# A nanobody against the glucosyltransferase WaaO

The starting design is a nanobody (VHH) modelled against WaaO, a lipopolysaccharide α1,3-glucosyltransferase from Enterobacteriaceae.

Target sequence: MSAHYFNPQEMINKTIIFDERPAASVASSFHVSYGIDKNFLFGCGVSITSVLLHNNDVSFVFHVFIDAIPEADIQRLAQLAKSYRTCIQIHLVNCERLKALRRPKIGLLPCISVL

Starting nanobody: QVQLQESGGGLVAAGGSLRLSCAASGNIDYIERMGWYRQAPGKERELVASITSGGSPNYADSVKGRFTISRDNAKNTVYLAMASLKPEDTAVYYCAAIILYTDPDNPHVRILERYWGQGTQVTVSS

Backbone model:
């Protein structure tokens, strides 16, 4: 396995950052990651919301890894970050590398683990 | 809005040395990482070396001990000193940088993005 397989930053072309956290919460945040395609964006939004509603005393950074995302969904995630005072980072990744990670592991879930 | 310009490539005899430079310019808040990739004819582009903003280098196994990456943060410039060059080092060398900037159309949005240079040819003759 090459270092590129284990280093998500080398897969990422662009990251869009919505950080609405209170300044006091930044240092103590937990990180949650989702590796998805566009067909799972609704489920991803539901999952983020569920985490926030069930953990209202915890600060989070949510990482969404996806090859392409519609502008409307970018705006939905931006509004979610604002509404719950959280941080959402959208990582636009190379489609070939994301597919390669899923293909060699038959039976892997579509989500990629935390950085 | 961000441009990377490579220089210093050329033709050199085996065992020789070259020094590549790459300068970043444009709308830049912060450069998280700079580095060099290379692509030989018929091969995929591969990482050669990278260096973080804090000066932490990483090298491909094939160049360890022969190549040295360094960075001048004041000039937004990365250098690759290549020594003991071999014919298999022949490739187009591409500068890459991971750059943080503020979206000019939405100043509350920060964007972290990878940029590429146009490439510089390095040819090592036997």
């Amino acid at each position: 396995m090459s270092a590129h397989y284990f280093n998500p930053q080398e897969m990422i072309n662009k990251t869009i950052i919505f950080d609405e956290r209170p300044a006091a919460s930044v240092a103590s945040s937990f990180h949650v990651s989702y590796g998805i395609d566009k067909n799972f964006l609704f489920g991803c939004g539901v999952s983020i919301t569920s985490v926030l509603l069930h953990n209202n005393d915890v600060s989070f950074v949510f990482h969404v890894f996806i090859d392409a995302i519609p502008e409307a969904d970018i705006q939905r995630l931006a509004q979610l970050a604002k509404s719950y005072r959280t941080c959402i980072q959208i990582h636009l990744v190379n489609c070939e590398r994301l597919k390669a990670l899923r293909r060699p592991k038959i039976g892997l879930l579509p989500c990629i683990s935390v950085l | 809005q961000v441009q990377l310009q490579e220089s210093g490539g050329g033709l050199v005899a085996a065992g020789g040395s070259l020094r590549l430079s790459c300068a970043a310019s444009g709308n830049i808040d912060y450069i998280e990482r700079m580095g060099w990739y290379r692509q030989a004819p018929g091969k995929e582009r591969e990482l050669v070396a990278s260096i973080t903003s804090g000066g932490s280098p990483n090298y491909a196994d094939s160049v360890k001990g022969r190549f040295t990456i360094s960075r001048d943060n004041a000039k937004n410039t990365v250098y690759l000193a290549m020594a003991s060059l071999k014919p298999e080092d022949t490739a187009v060398y591409y500068c890459a940088a991971i750059i943080l900037y503020t979206d000019p159309d939405n100043p509350h949005v920060r964007i972290l993005e990878r940029y590429w240079g146009q490439g510089t040819q390095v040819t090592v003759s036997s």

Numbering runs sequentially along each chain rather than by an antibody scheme. The nanobody lays CDR3 alongside a strand near the target's N terminus. Its R110 and L112 form backbone hydrogen bonds with target I17 and T15, respectively, much as neighbouring strands do in a sheet. Binder V109 rests on target F18, I111 and E113 lie against target K14, and R114 touches target E10 while hydrogen-bonding to the backbone of target I12.

All structures and outcomes here are computed, and none has been measured. Each design is compared with the baseline, the best design up to that point, and every substitution is in the nanobody.

## L112->P

L112 pairs its backbone with target T15. If the binder takes on L112->P, its engagement with the target will likely be severely impaired. The model no longer places it reliably. Proline lacks an amide hydrogen and restricts the backbone, either of which could disrupt strand pairing.

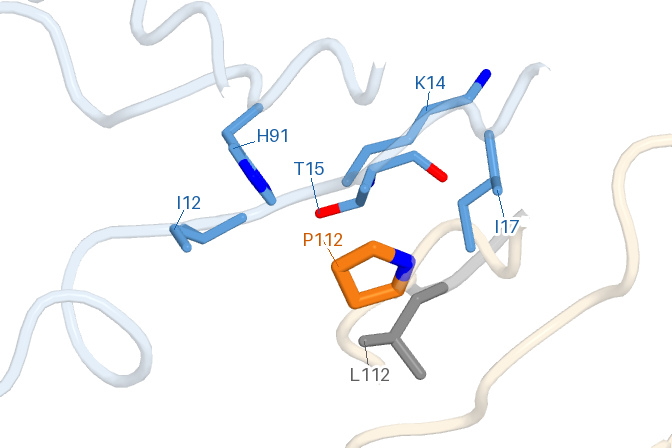
L112->P laid onto the starting pose near target K14, T15 and I17, with the old side chain gray, the new one orange and target residues blue. Here and below, any dashes link polar atoms that lie close in one sampled model; the discussion ignores those that don't recur across predictions.

## E113->D

E113 lies against target K14. Compared with the baseline, the binder carrying E113->D shows a predicted loss of affinity, and its position becomes uncertain. Aspartate keeps the charge but is a methylene shorter, so reach may matter here.

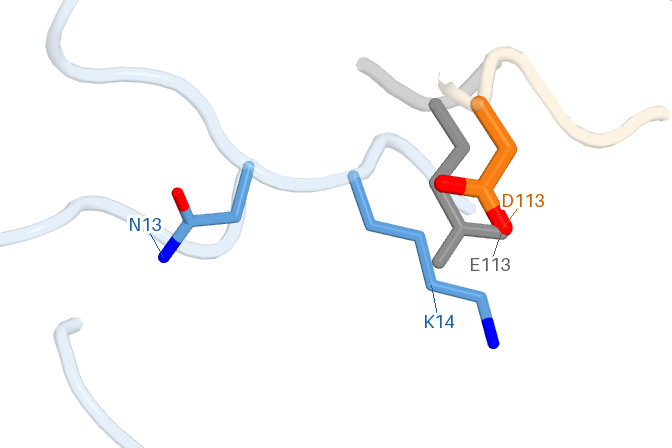
E113->D beside target N13 and K14.

## R110->A

R110 shares a backbone hydrogen bond with target I17. R110->A is expected to weaken binding, and no dependable pose emerges. Alanine can make the same backbone bond, which suggests that the arginine side chain contributes something of its own.

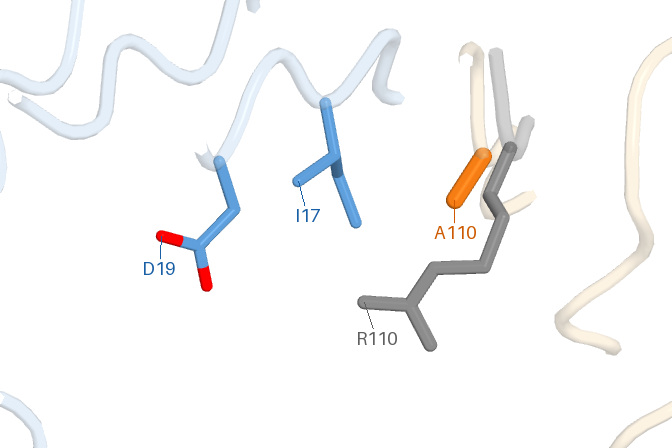
R110->A with target I17 and D19.

## L112->W

This design replaces the leucine opposite target T15 with the largest aromatic residue. With L112->W, engagement will likely be impaired. The binder finds no convincing placement, perhaps because the indole is too bulky to fit beside the paired strands.

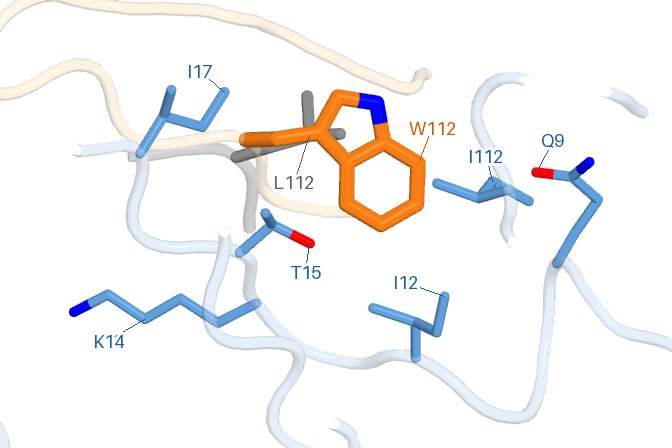
L112->W among target I12, K14, T15 and I17.

## R110->P

Here proline replaces the arginine paired with target I17. Relative to the baseline, R110->P brings a large predicted loss of affinity and leaves the pose unresolved. The penalty exceeds alanine's, plausibly because proline removes the backbone hydrogen-bond donor as well as the charged side chain.

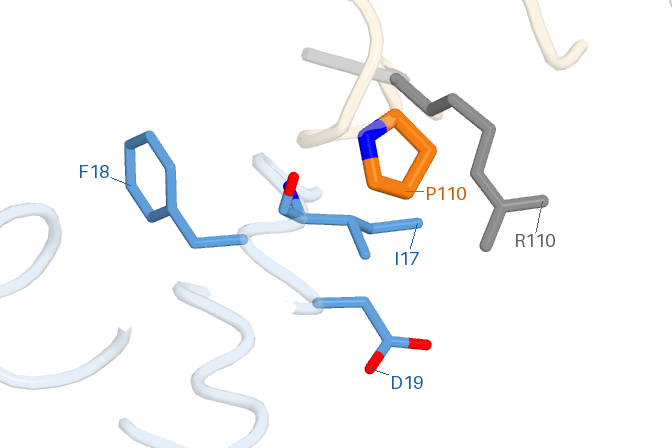
R110->P laid onto the starting pose beside target I17, F18 and D19.

## I111->M

I111 sits against target K14. I111->M is expected to improve binding, and it becomes part of the baseline. Methionine keeps the K14 contact, but the pose shifts. Binder H108 now pairs its backbone with target D19 and touches E20, while binder R110 gains a salt bridge to D19. An unbranched, flexible side chain may let the loop settle along more of the target strand.

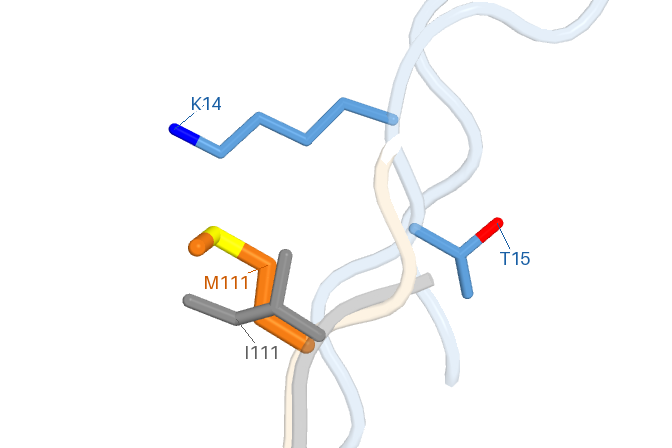
I111->M next to target K14 and T15.

## R110->Y

In the new baseline, R110 leans on target I17, pairs with its backbone and forms the salt bridge to D19. If the binder takes on R110->Y, engagement will likely be impaired. Tyrosine keeps the I17 interactions but loses the salt bridge. The pose shifts, bringing binder R33, L112 and W116 against target L115, I17 and M11, respectively. These additions apparently do not make up for a neutral ring replacing a flexible cation.

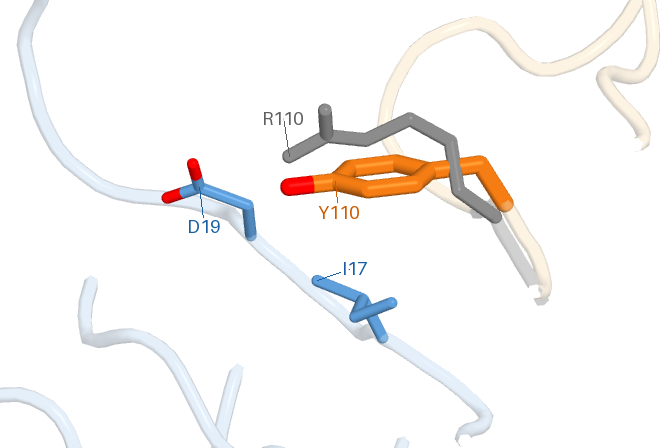
R110->Y with target I17 and D19.

## R110->K

Lysine offers a different positive group in place of the arginine that contacts target I17 and D19. The binder carrying R110->K shows essentially no change in predicted affinity, so the baseline keeps arginine. The pose shifts and the I17 interactions survive, but the salt bridge does not. That particular bridge therefore seems dispensable, provided the side chain stays long and positively charged.

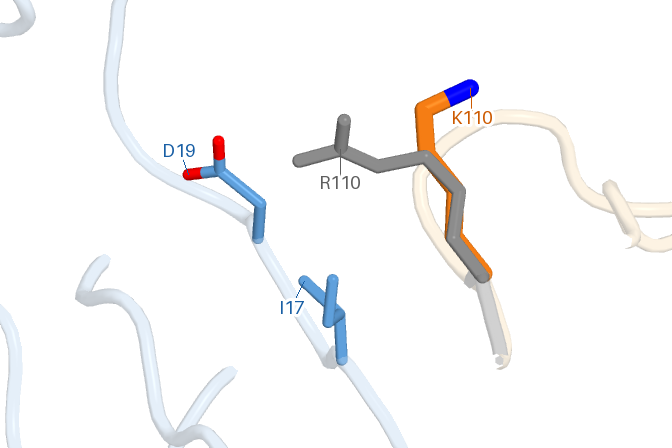
R110->K with target I17 and D19.

## R33->Y

R33, in CDR1, has no persistent contact with the target. R33->Y is expected to weaken binding sharply, and the model cannot settle on a pose. The contacts do not explain this, although the arginine might support the conformation of CDR3.

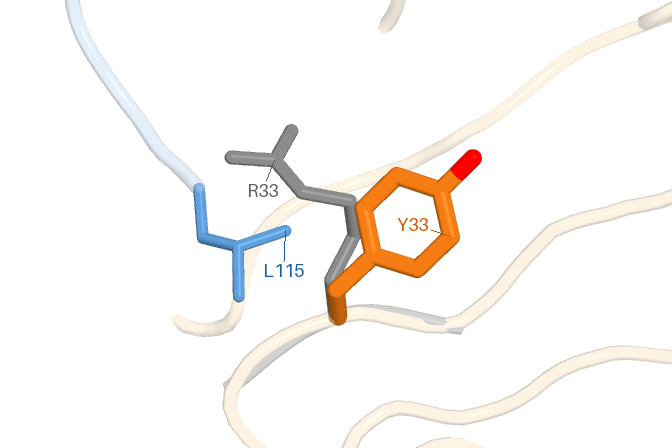
R33->Y laid onto the baseline pose, with target L115.

## H108->K

H108 pairs its backbone with target D19, and both touches and hydrogen-bonds to E20. With H108->K, engagement will likely be preserved, and the baseline stays as it is. Lysine retains the backbone bond and forms a salt bridge to E20, and another bridge appears between binder E44 and target R97. Exposed ion pairs often gain little over solvation, which may explain the lack of benefit.

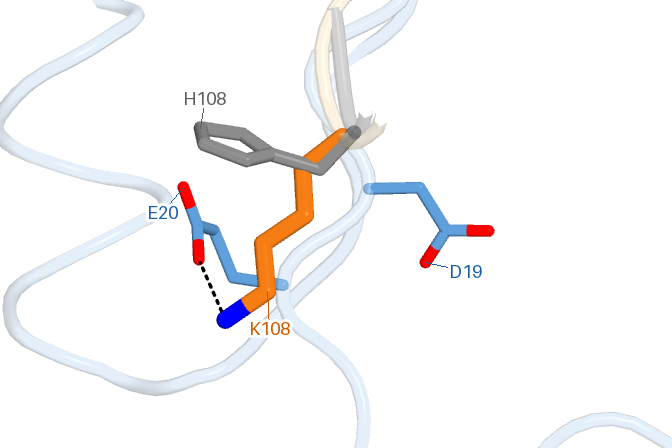
H108->K beside target D19 and E20.

## E32->L

E32, in CDR1, makes no steady contact with the target. Against the baseline, the binder carrying E32->L shows no real change in predicted affinity, and the substitution is not kept. Leucine makes no lasting contact either, so this side chain probably has little to do with the interface.

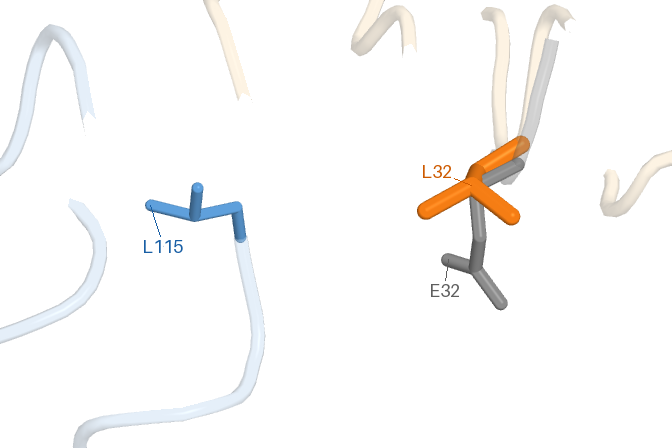
E32->L with target L115.

## H108->G

This design removes the side chain from the histidine that meets target D19 and E20. H108->G is expected to weaken binding greatly, and the binder has no reliable placement. Glycine gives up the side-chain contact with E20 and may also loosen the backbone where it must pair with D19.

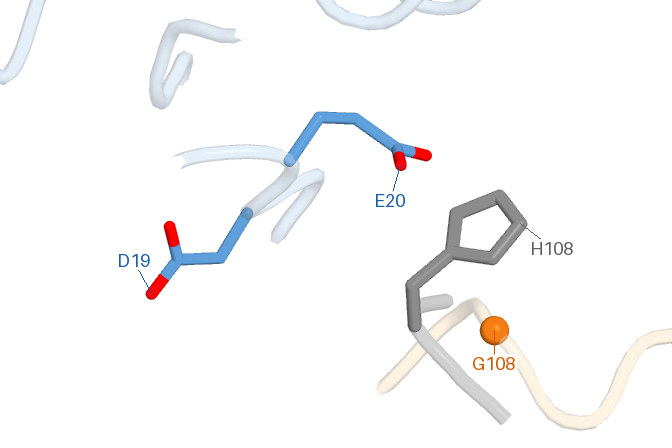
H108->G beside target D19 and E20.

## H108->N

Asparagine puts a small amide where histidine contacts target D19 and E20. If the binder takes on H108->N, engagement will likely be enhanced, and N108 joins M111 in the baseline. In a shifted pose, asparagine keeps the backbone bond to D19 and the hydrogen bond to E20, and now nestles against both residues. A compact polar group seems to fit this acidic end of the strand more closely than histidine or lysine.

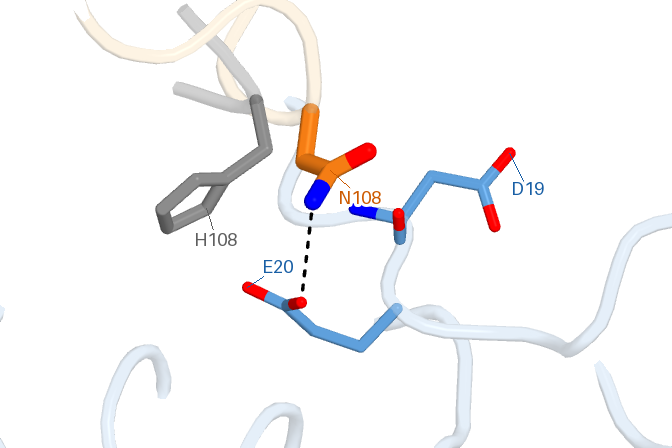
H108->N beside target D19 and E20.

## I98->D

I98, early in CDR3, touches target L115. The binder carrying I98->D shows about the same predicted affinity as the baseline, which retains isoleucine. Aspartate makes no steady contact, the pose shifts, and binder R114 loses its hydrogen bond to the backbone of target I12. Both interactions appear to be peripheral.

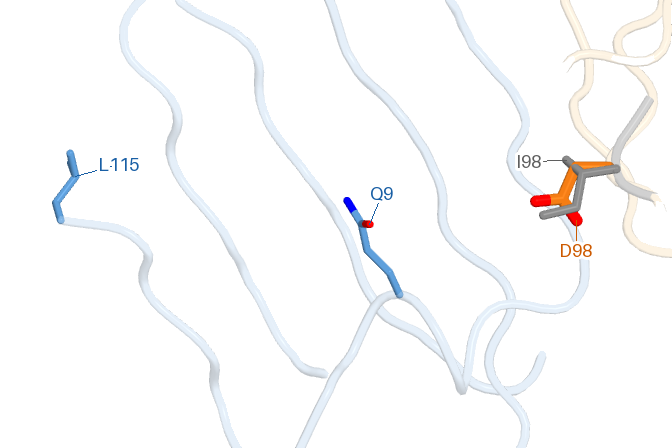
I98->D with target Q9 and L115.

## R110->Y with N108 and M111

In this baseline, R110 rests on target I17 and pairs with its backbone, but shows no salt bridge to D19. Here R110->Y is expected to weaken binding substantially. Tyrosine again preserves both kinds of contact with I17, so lost contacts cannot account for the drop. As the lysine design suggested, flexibility or a general positive charge near D19 may matter more than a specific ion pair.

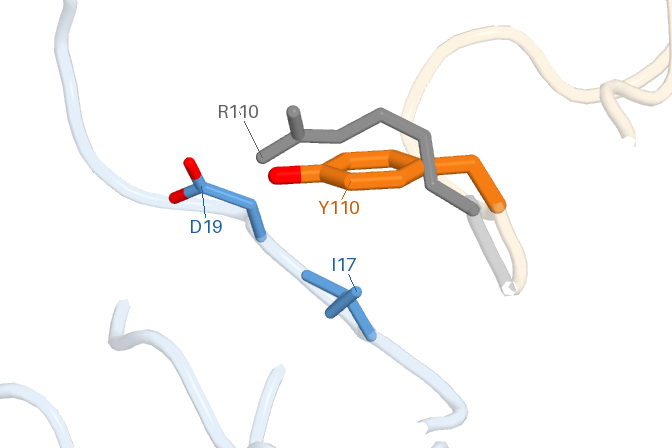
R110->Y in the N108/M111 background, with target I17 and D19.

## V109->L

V109 rests on target F18. With V109->L, engagement will likely be impaired. Leucine still meets F18, and binder M111 gains a contact with target I16, so the contacts give no clear reason. Valine's smaller, β-branched side chain may better suit an extended backbone.

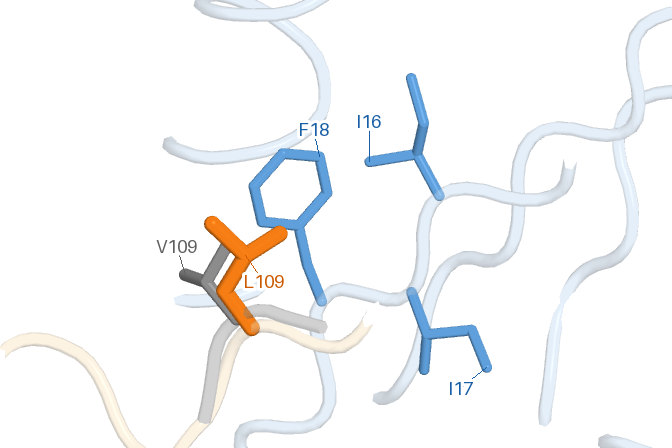
V109->L beside target I16, I17 and F18.

## N106->D

N106, in CDR3, has no consistent contact with the target. Compared with the baseline, the binder carrying N106->D shows a predicted gain in affinity, and the substitution is kept. Aspartate lies close to target E20, a like-charge pairing that should be unfavorable. The contacts leave the gain unexplained, though an effect on loop shape is possible.

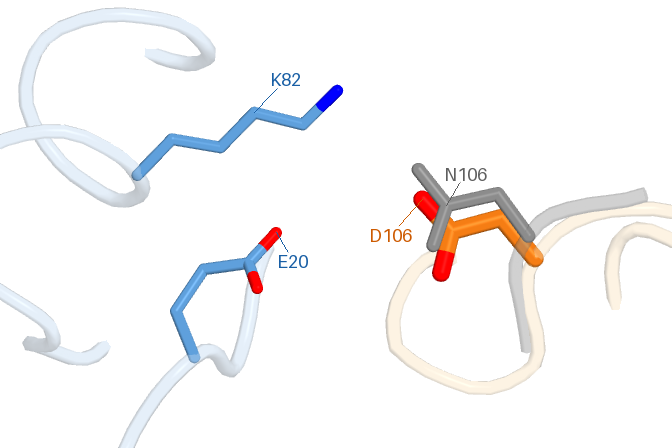
N106->D with target E20 and K82.

## The final design: N106->D/H108->N/I111->M

The best design carries N106->D/H108->N/I111->M and is predicted to bind far better than the starting nanobody, with moderate confidence in the modelled interface.

Final nanobody: QVQLQESGGGLVAAGGSLRLSCAASGNIDYIERMGWYRQAPGKERELVASITSGGSPNYADSVKGRFTISRDNAKNTVYLAMASLKPEDTAVYYCAAIILYTDPDDPNVRMLERYWGQGTQVTVSS

Its backbone pairing runs along target N13, T15, I17 and D19, through binder R114, L112, R110 and N108, respectively. The R110 salt bridge to D19 is present, L112 also touches target M1, and both R114 and framework residue W116 lie against target M11.

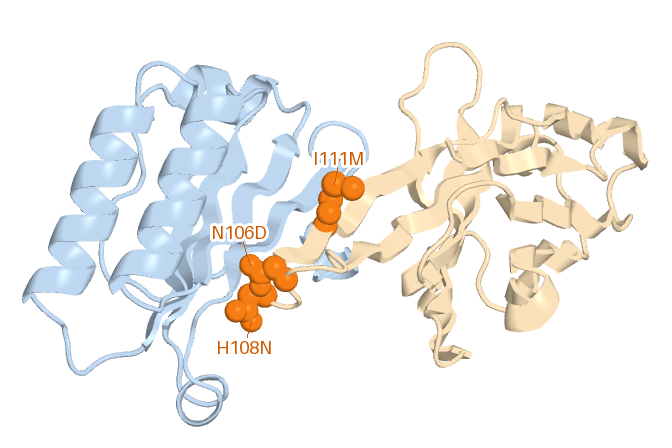
The final complex, with the target pale blue, the nanobody pale orange and the side chains that differ from the start shown as orange spheres.

## What this target wants from a binder

The predictions favor an extended CDR3 paired with the target strand from N13 to D19, with binder positions 108 to 114 carrying most of the interface. They favor a compact polar asparagine at 108 against target D19 and E20, valine at 109 on F18, and arginine or lysine at 110 over I17. Flexible methionine is preferred at 111 against K14, leucine at 112 beside T15, and glutamate over aspartate at 113. Aspartate at 106 and arginine at 33 are also favored, for reasons the contacts do not reveal, while positions 32 and 98 tolerate the substitutions tried.

The predictions most strongly disfavor proline at 110 or 112, glycine at 108, and tyrosine at 33 or 110. Alanine at 110 and added bulk at 109 or 112 also score poorly. Extra contacts or salt bridges alone do not reliably improve predicted binding, and side chains that let the two backbones pair comfortably appear to matter more.